The target is fatty acid-binding protein 2 from Papilio machaon.

Target sequence: MAFEGKVYVHDRDENFEGFVATLGLSEDNAQKLKNSKPNFKLEKNGDTYTTTTFSDKYNRVVTFKLNEEFDEAVVDGRNAKTTISLNGNTLTQVQKFDVGTVTTKREFFNDKMIVTINRTGWDGTATRYFKV

Starting minibinder sequence: SKALKRFQKKFYESLQKLSKIKDYDDEEIKEAEAIIKAQEKIIKEFLKAKKKKKEKGEIDDEEAWDNFEQFAKLALQANKNLLANKKKERAERQ

All structures and effects described here come from computation, and none was measured in an experiment.

## Round 1: S19->I

S19, in the binder's first helix, forms a backbone hydrogen bond with target N59. With isoleucine in its place, the binder is much less likely to bind, by the model.

The variant has no reliable placement on the target. A backbone bond need not depend on the side chain, so the likely problem is size: branched isoleucine may keep the helix from approaching the target strand. The starting sequence remains the working design.

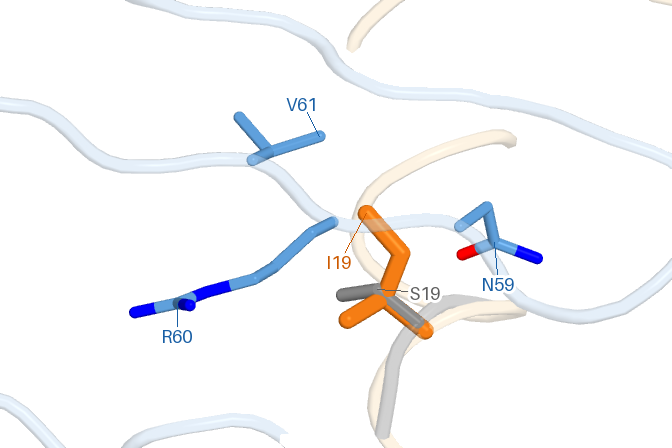
S19->I overlaid on the earlier pose near target N59, R60 and V61, with the old side chain in gray, the new one in orange and target residues in blue. Here and below, any dashes link polar atoms that lie close in one sampled model; the text counts only contacts that most of the models share.

## Round 2: E89->F

Near the end of the binder's third helix, E89 forms a salt bridge with K32 on a target helix. Swapping it for phenylalanine is predicted to diminish binding sharply.

No dependable pose emerges. An uncharged ring cannot form a salt bridge, which suggests that this charge pair helps anchor the end of the helix. E89 stays.

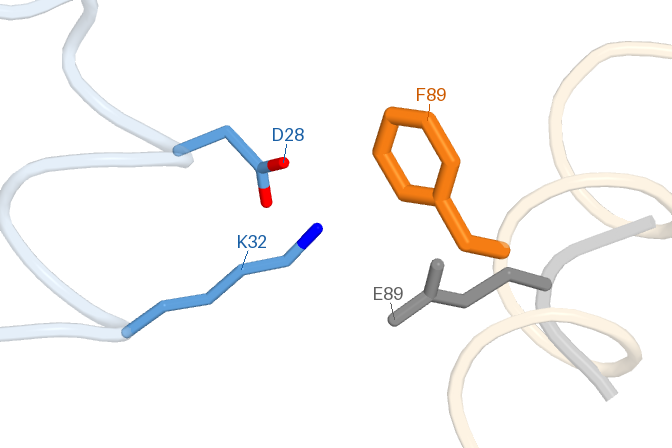
E89->F with target D28 and K32.

## Round 3: L82->V

Binder L82, also in the third helix, lies against target D56, K57 and Y58, where a loop runs into a strand. Shortening it to valine is expected to hurt a great deal.

The model cannot settle on a complex. Valine is still hydrophobic, but it has less reach, branches right next to the backbone and is less comfortable in a helix. Any of these could spoil the fit, and leucine is kept.

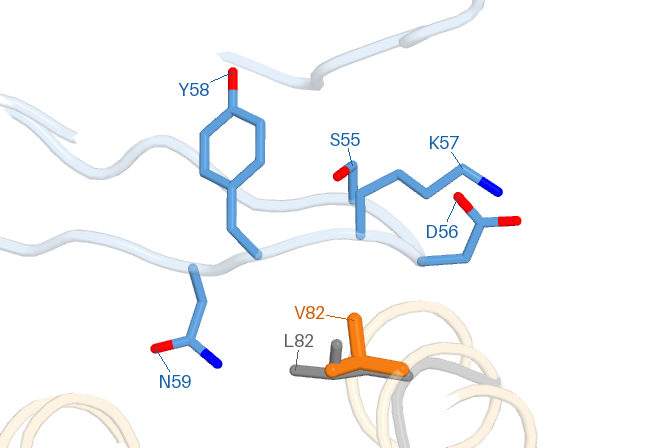
L82->V overlaid on the earlier pose, beside target residues S55 through N59.

## Round 4: A75->Y

The methyl group of binder A75 rests on target F54, from the middle of the third helix. A tyrosine here is predicted to diminish binding severely.

The binder is left without a convincing position. Pairing aromatic rings can be favorable, but where alanine already reaches the target, there is probably no room for a ring. The working design is unchanged.

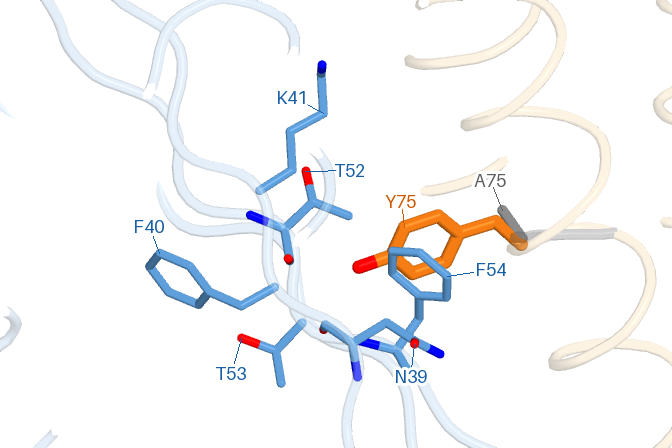
A75->Y overlaid on the earlier pose, near target N39, K41, T52 and F54.

## Round 5: L15->F + L18->I

In the binder's first helix, L15 grazes target T52 and V61, and L18 grazes target N59. The double substitution is less likely to bind, by the model.

F15 sits against target T52, F54, N59 and V61, while I18 remains marginal. Binder N79 also gains a hydrogen bond to target N59. The richer contacts do not explain the decline, and neither substitution can be blamed separately. Both are dropped.

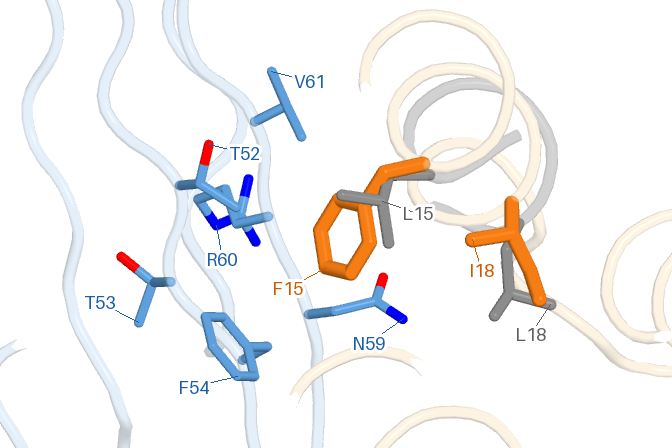
L15->F + L18->I with target T52, F54, N59 and V61.

## Round 6: A78->Q

Binder A78 sits against target S55, about a helical turn beyond A75. Glutamine at this position is expected to hurt badly.

The pose shifts, and Q78 ends up only brushing target E43 and T50. The longer side chain seemingly cannot fit where the methyl group did, so the binder settles elsewhere. Alanine stays.

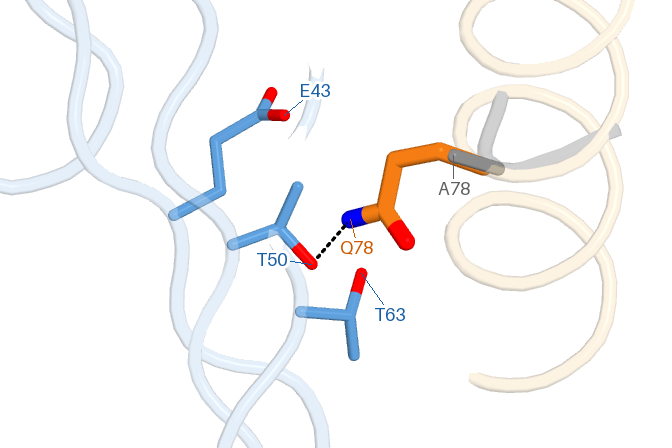
A78->Q near target E43, T50 and T63, with the earlier binder overlaid on the new pose.

## Round 7: A78->M

The same binder alanine, next to target S55, now becomes the flexible, nonpolar methionine. This variant is far less likely to bind, by the model.

It yields no trustworthy pose. Since polar glutamine and nonpolar methionine both fare poorly, their shared bulk is a likelier cause than their chemistry. The starting sequence is still the working design.

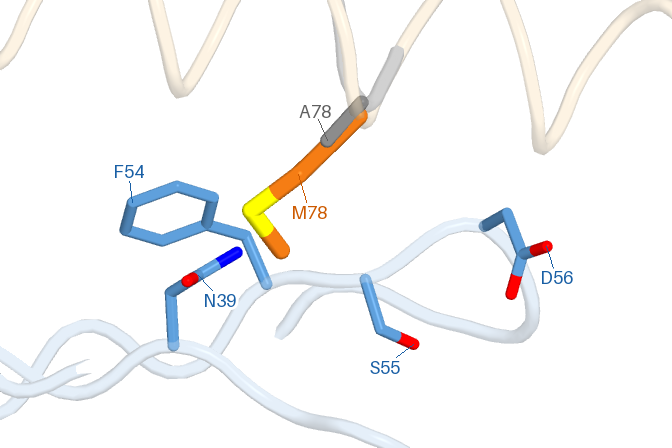
A78->M overlaid on the earlier pose, near target N39, F54, S55 and D56.

## Round 8: Y12->L + F71->Y

Y12, in the binder's first helix, makes slight contact with target E43 and T52. F71, in the third, lies across target V7, K41 and F54. Together, the substitutions are predicted to boost binding.

L12 nestles against target T50, Y71 keeps the partners that phenylalanine had, and binder L74 gains contact with target N39. Leucine may fit the threonine's methyl group better, while tyrosine preserves the ring and adds a hydroxyl in a partly polar setting. The credit cannot be divided, and both enter the working design.

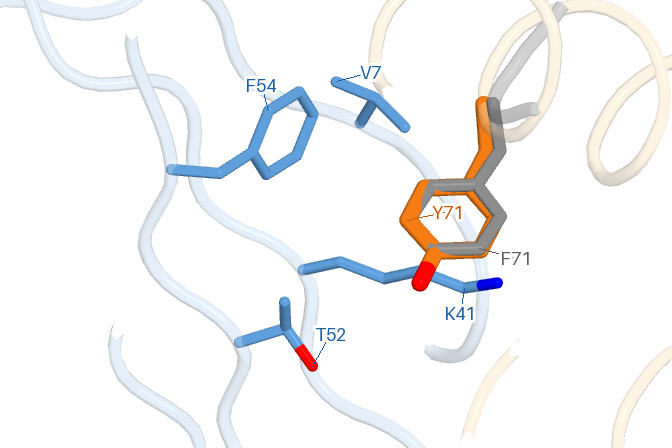
F71->Y with target V7, K41, T52 and F54.

## Round 9: L18->N + N85->D

Binder L18 has only a glancing contact with target N59, while binder N85 hydrogen bonds to the backbone of target D56. This pair of substitutions is expected to hurt substantially.

The model finds no credible arrangement. Aspartate lacks asparagine's hydrogen bond donor and brings a negative charge close to target D56. Losing leucine could also destabilize the binder's first helix, so the cause remains open. Neither is kept.

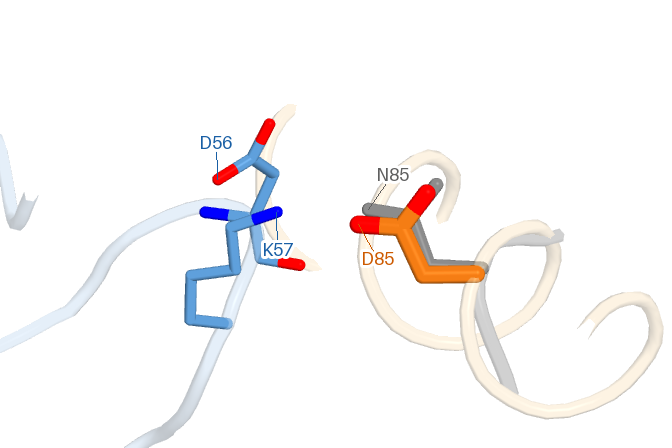
N85->D overlaid on the earlier pose, beside target D56 and K57.

## Round 10: K53->H + Y71->F

K53, in the binder's second helix, has no consistent contact with the target. Binder Y71 covers target V7, K41 and F54, and here it reverts to phenylalanine. The combination is predicted to diminish binding greatly.

No reliable complex forms in the model. The hydroxyl may matter, but the starting design held its pose with phenylalanine, and H53 could be disturbing the binder's own fold. The working design retains K53 and Y71.

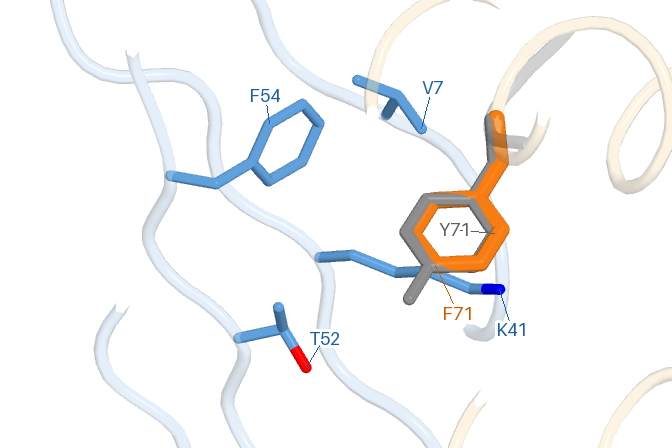
Y71->F overlaid on the earlier pose, near target V7, K41, T52 and F54.

## Round 11: Q16->F + N81->R

Q16, in the binder's first helix, leans on target V61. N81, in the third, just reaches target D56 in the working design. With both replaced, the binder is much less likely to bind, by the model.

It adopts a different pose. F16 contacts target T50 and V61, while R81 lies against target G77 and hydrogen bonds to its backbone. Arginine might seem a natural partner for target D56, but that pairing does not appear. Either larger side chain could have displaced the binder, and both are discarded.

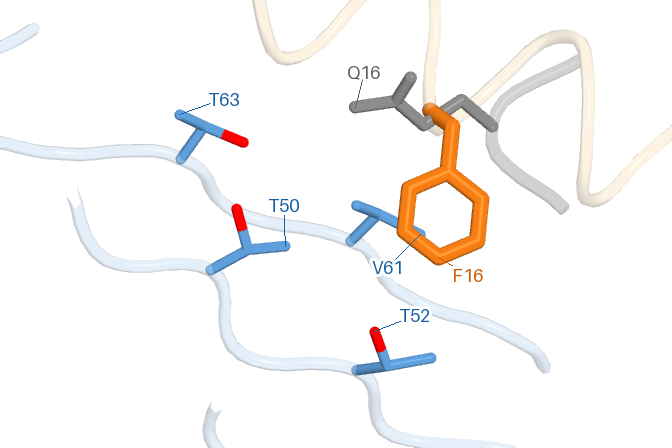
Q16->F with target T50, T52, V61 and T63.

## Round 12: L74->N

Binder L74 sits among target V7, N39 and F54, next to the ring of binder Y71. Replacing it with asparagine is expected to hurt considerably.

The variant has no well-defined pose. Asparagine is not far from leucine in size, but its polar amide is probably a poor match for the target's valine and phenylalanine. L74 is retained.

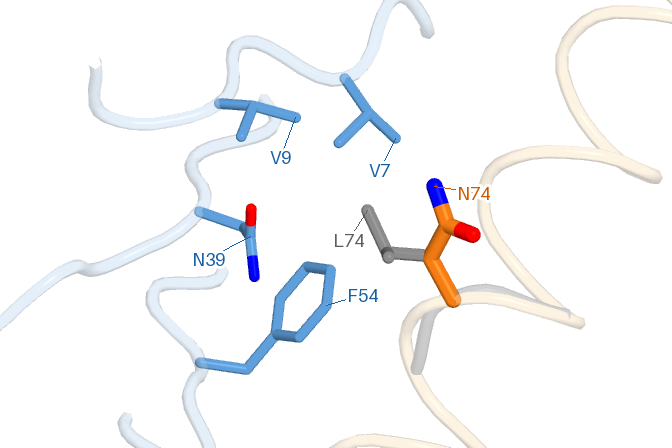
L74->N overlaid on the earlier pose, near target V7, V9, N39 and F54.

## Round 13: Q70->K

Q70, in the binder's third helix, makes no lasting contact with the target. With lysine here, the binder is more likely to bind, by the model.

K70 lightly touches target V7 and V132. Its long carbon chain may cover the edge of these valines while the charged tip stays in water, though such faint contacts explain the gain only in part. K70 joins L12 and Y71 in the working design.

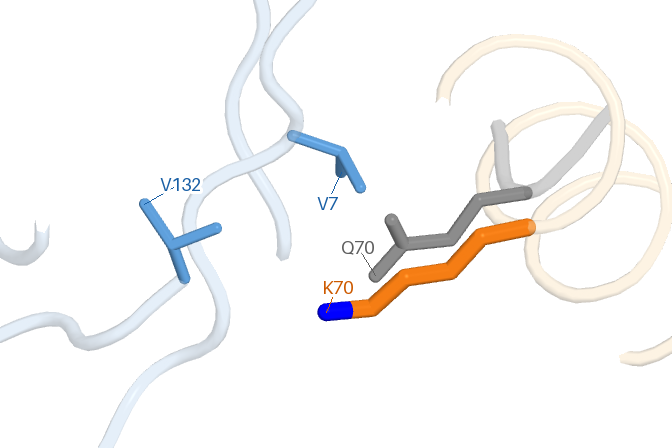
Q70->K with target V7 and V132.

## Round 14: S14->T + Q16->T

In the binder's first helix, S14 has no regular target partner, and Q16 rests against target V61. Changing both to threonine is predicted to leave binding about the same.

T14 stays out of the interface, T16 only skims target V61, and binder K70 settles more closely on target V7. Glutamine at position 16 appears dispensable, at least in this combination. With no clear gain, the working design stands.

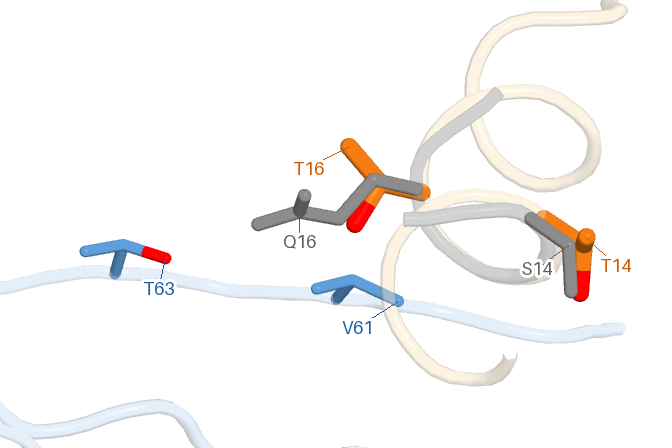
S14->T + Q16->T with target V61 and T63.

## Round 15: D23->E + D61->N

D23 and D61 both lie in binder loops, and neither has a steady hold on the target. The substitutions are expected neither to help nor to hurt appreciably.

The new residues also stay clear of the target, although binder S19 regains its backbone hydrogen bond to target N59. Conservative changes away from the interface probably have little to disturb. They are not carried forward.

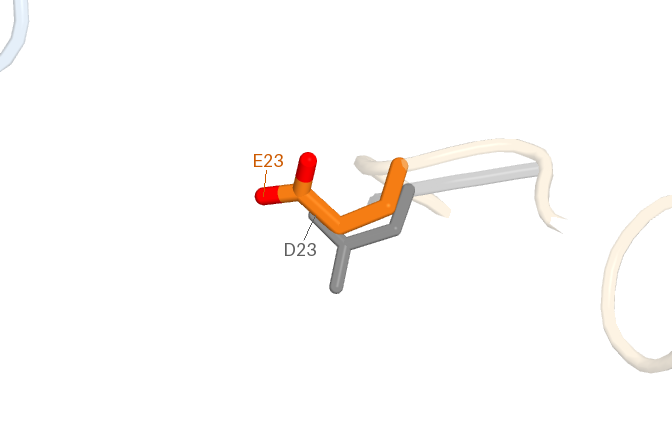
D23->E, with no target residue close enough to be drawn.

## Round 16: L12->K + L82->I

Binder L12 touches target T50, and binder L82 now lies against target D56 and K57. Substituting both is predicted to diminish binding strongly.

K12 keeps the contact with target T50 and adds a hydrogen bond to it. I82 leaves target D56 and meets K57, Y58 and N59. Elsewhere, binder K70 closes on target V7 and binder N81 hydrogen bonds to target D56, but binder L74 loses target N39.

Isoleucine branches near the backbone, as valine did in round 3, so shape at position 82 is a plausible culprit, though K12 may contribute. Both leucines stay.

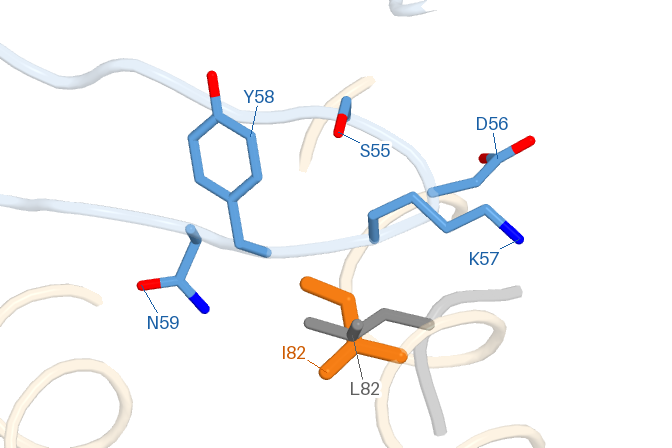
L82->I with target residues S55 through N59.

## Round 17: L82->N + E89->R

Binder L82 contacts target D56 and K57, and binder E89 pairs with target K32. The variant carrying asparagine and arginine is far less likely to bind, by the model.

Its position on the target is unresolved. Asparagine gives up leucine's nonpolar surface, and arginine puts a positive charge opposite the target lysine. Either might be enough, since each position was sensitive on its own in earlier rounds. The working design is unchanged.

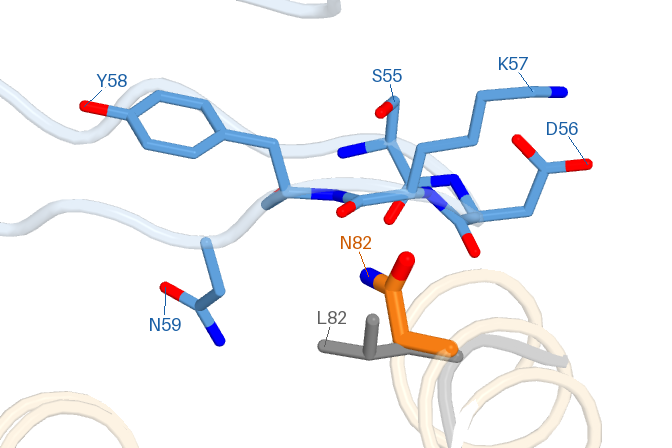
L82->N overlaid on the earlier pose, beside target residues S55 through N59.

## Round 18: A78->L

In the working design, binder A78 is tucked against target F54 and S55. Leucine here is expected to hurt a lot.

L78 reaches target F54, S55 and D56, but its neighbors pay for it. Binder L74 loses target V7 and N39, and binder N81 loses target D56. The larger side chain seems to prop the helix away from the surface, consistent with the glutamine and methionine results. A78 remains.

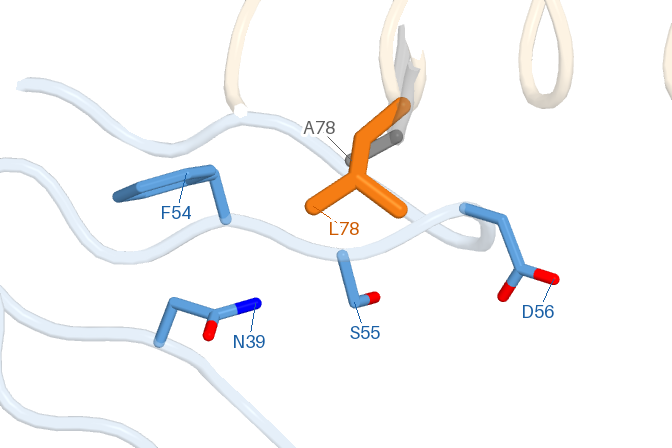
A78->L with target N39, F54, S55 and D56.

## Round 19: L74->E

Glutamate replaces binder L74, which is surrounded by target V7, N39 and F54. The substitution is predicted to diminish binding steeply.

The model offers no firm pose. Glutamate suits helices well, so the likelier cost is burying a charge against a largely nonpolar patch. Like asparagine before it, it points to a need for a hydrophobic side chain, and leucine is kept.

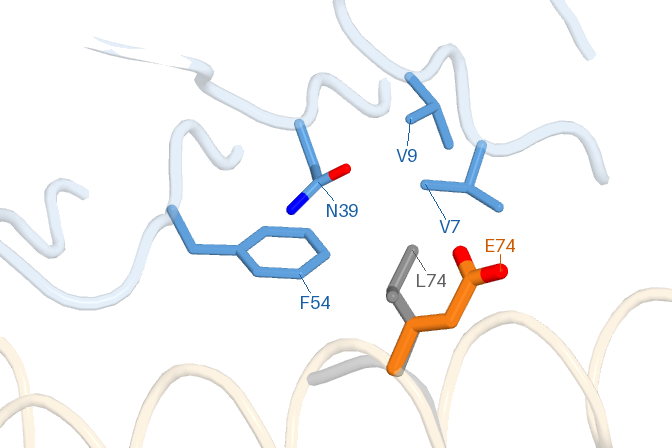
L74->E overlaid on the earlier pose, near target V7, V9, N39 and F54.

## The final design

The best design overall carries Y12->L + Q70->K + F71->Y. It has a confidently modelled interface and is far more likely to bind than the starting design, by the model.

Final sequence: SKALKRFQKKFLESLQKLSKIKDYDDEEIKEAEAIIKAQEKIIKEFLKAKKKKKEKGEIDDEEAWDNFEKYAKLALQANKNLLANKKKERAERQ

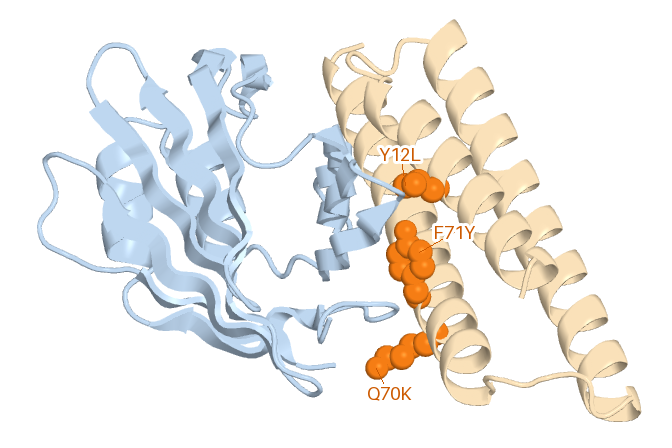
The final complex, with the target in pale blue, the binder in pale orange and the side chains that differ from the start as orange spheres.

## What this target wants

The predictions favor a binder whose third helix lies close along the target, centered on target F54. Binder position 71 suits an aromatic ring over target V7, K41 and F54, with tyrosine in the best design, and position 74 favors hydrophobic leucine. Positions 75 and 78 favor alanine, as every larger residue tried there is predicted to diminish binding. At the edge of this patch, lysine at position 70 is expected to help.

Farther along, the model prefers leucine at binder position 82 against target D56 and K57, and glutamate at 89 opposite target K32. Binder N85 supplies a hydrogen bond to the backbone of target D56, though it was never changed alone. The binder's first helix adds L12 on target T50, a more tolerant position 16 on target V61, and a small serine at 19 beside target N59.

The predictions argue against bulk at binder positions 19, 75 and 78, polar or charged residues at 74, branching near the backbone at 82, and loss of the negative charge at 89. They favor keeping the close fit of the whole helix over adding contacts to any single side chain.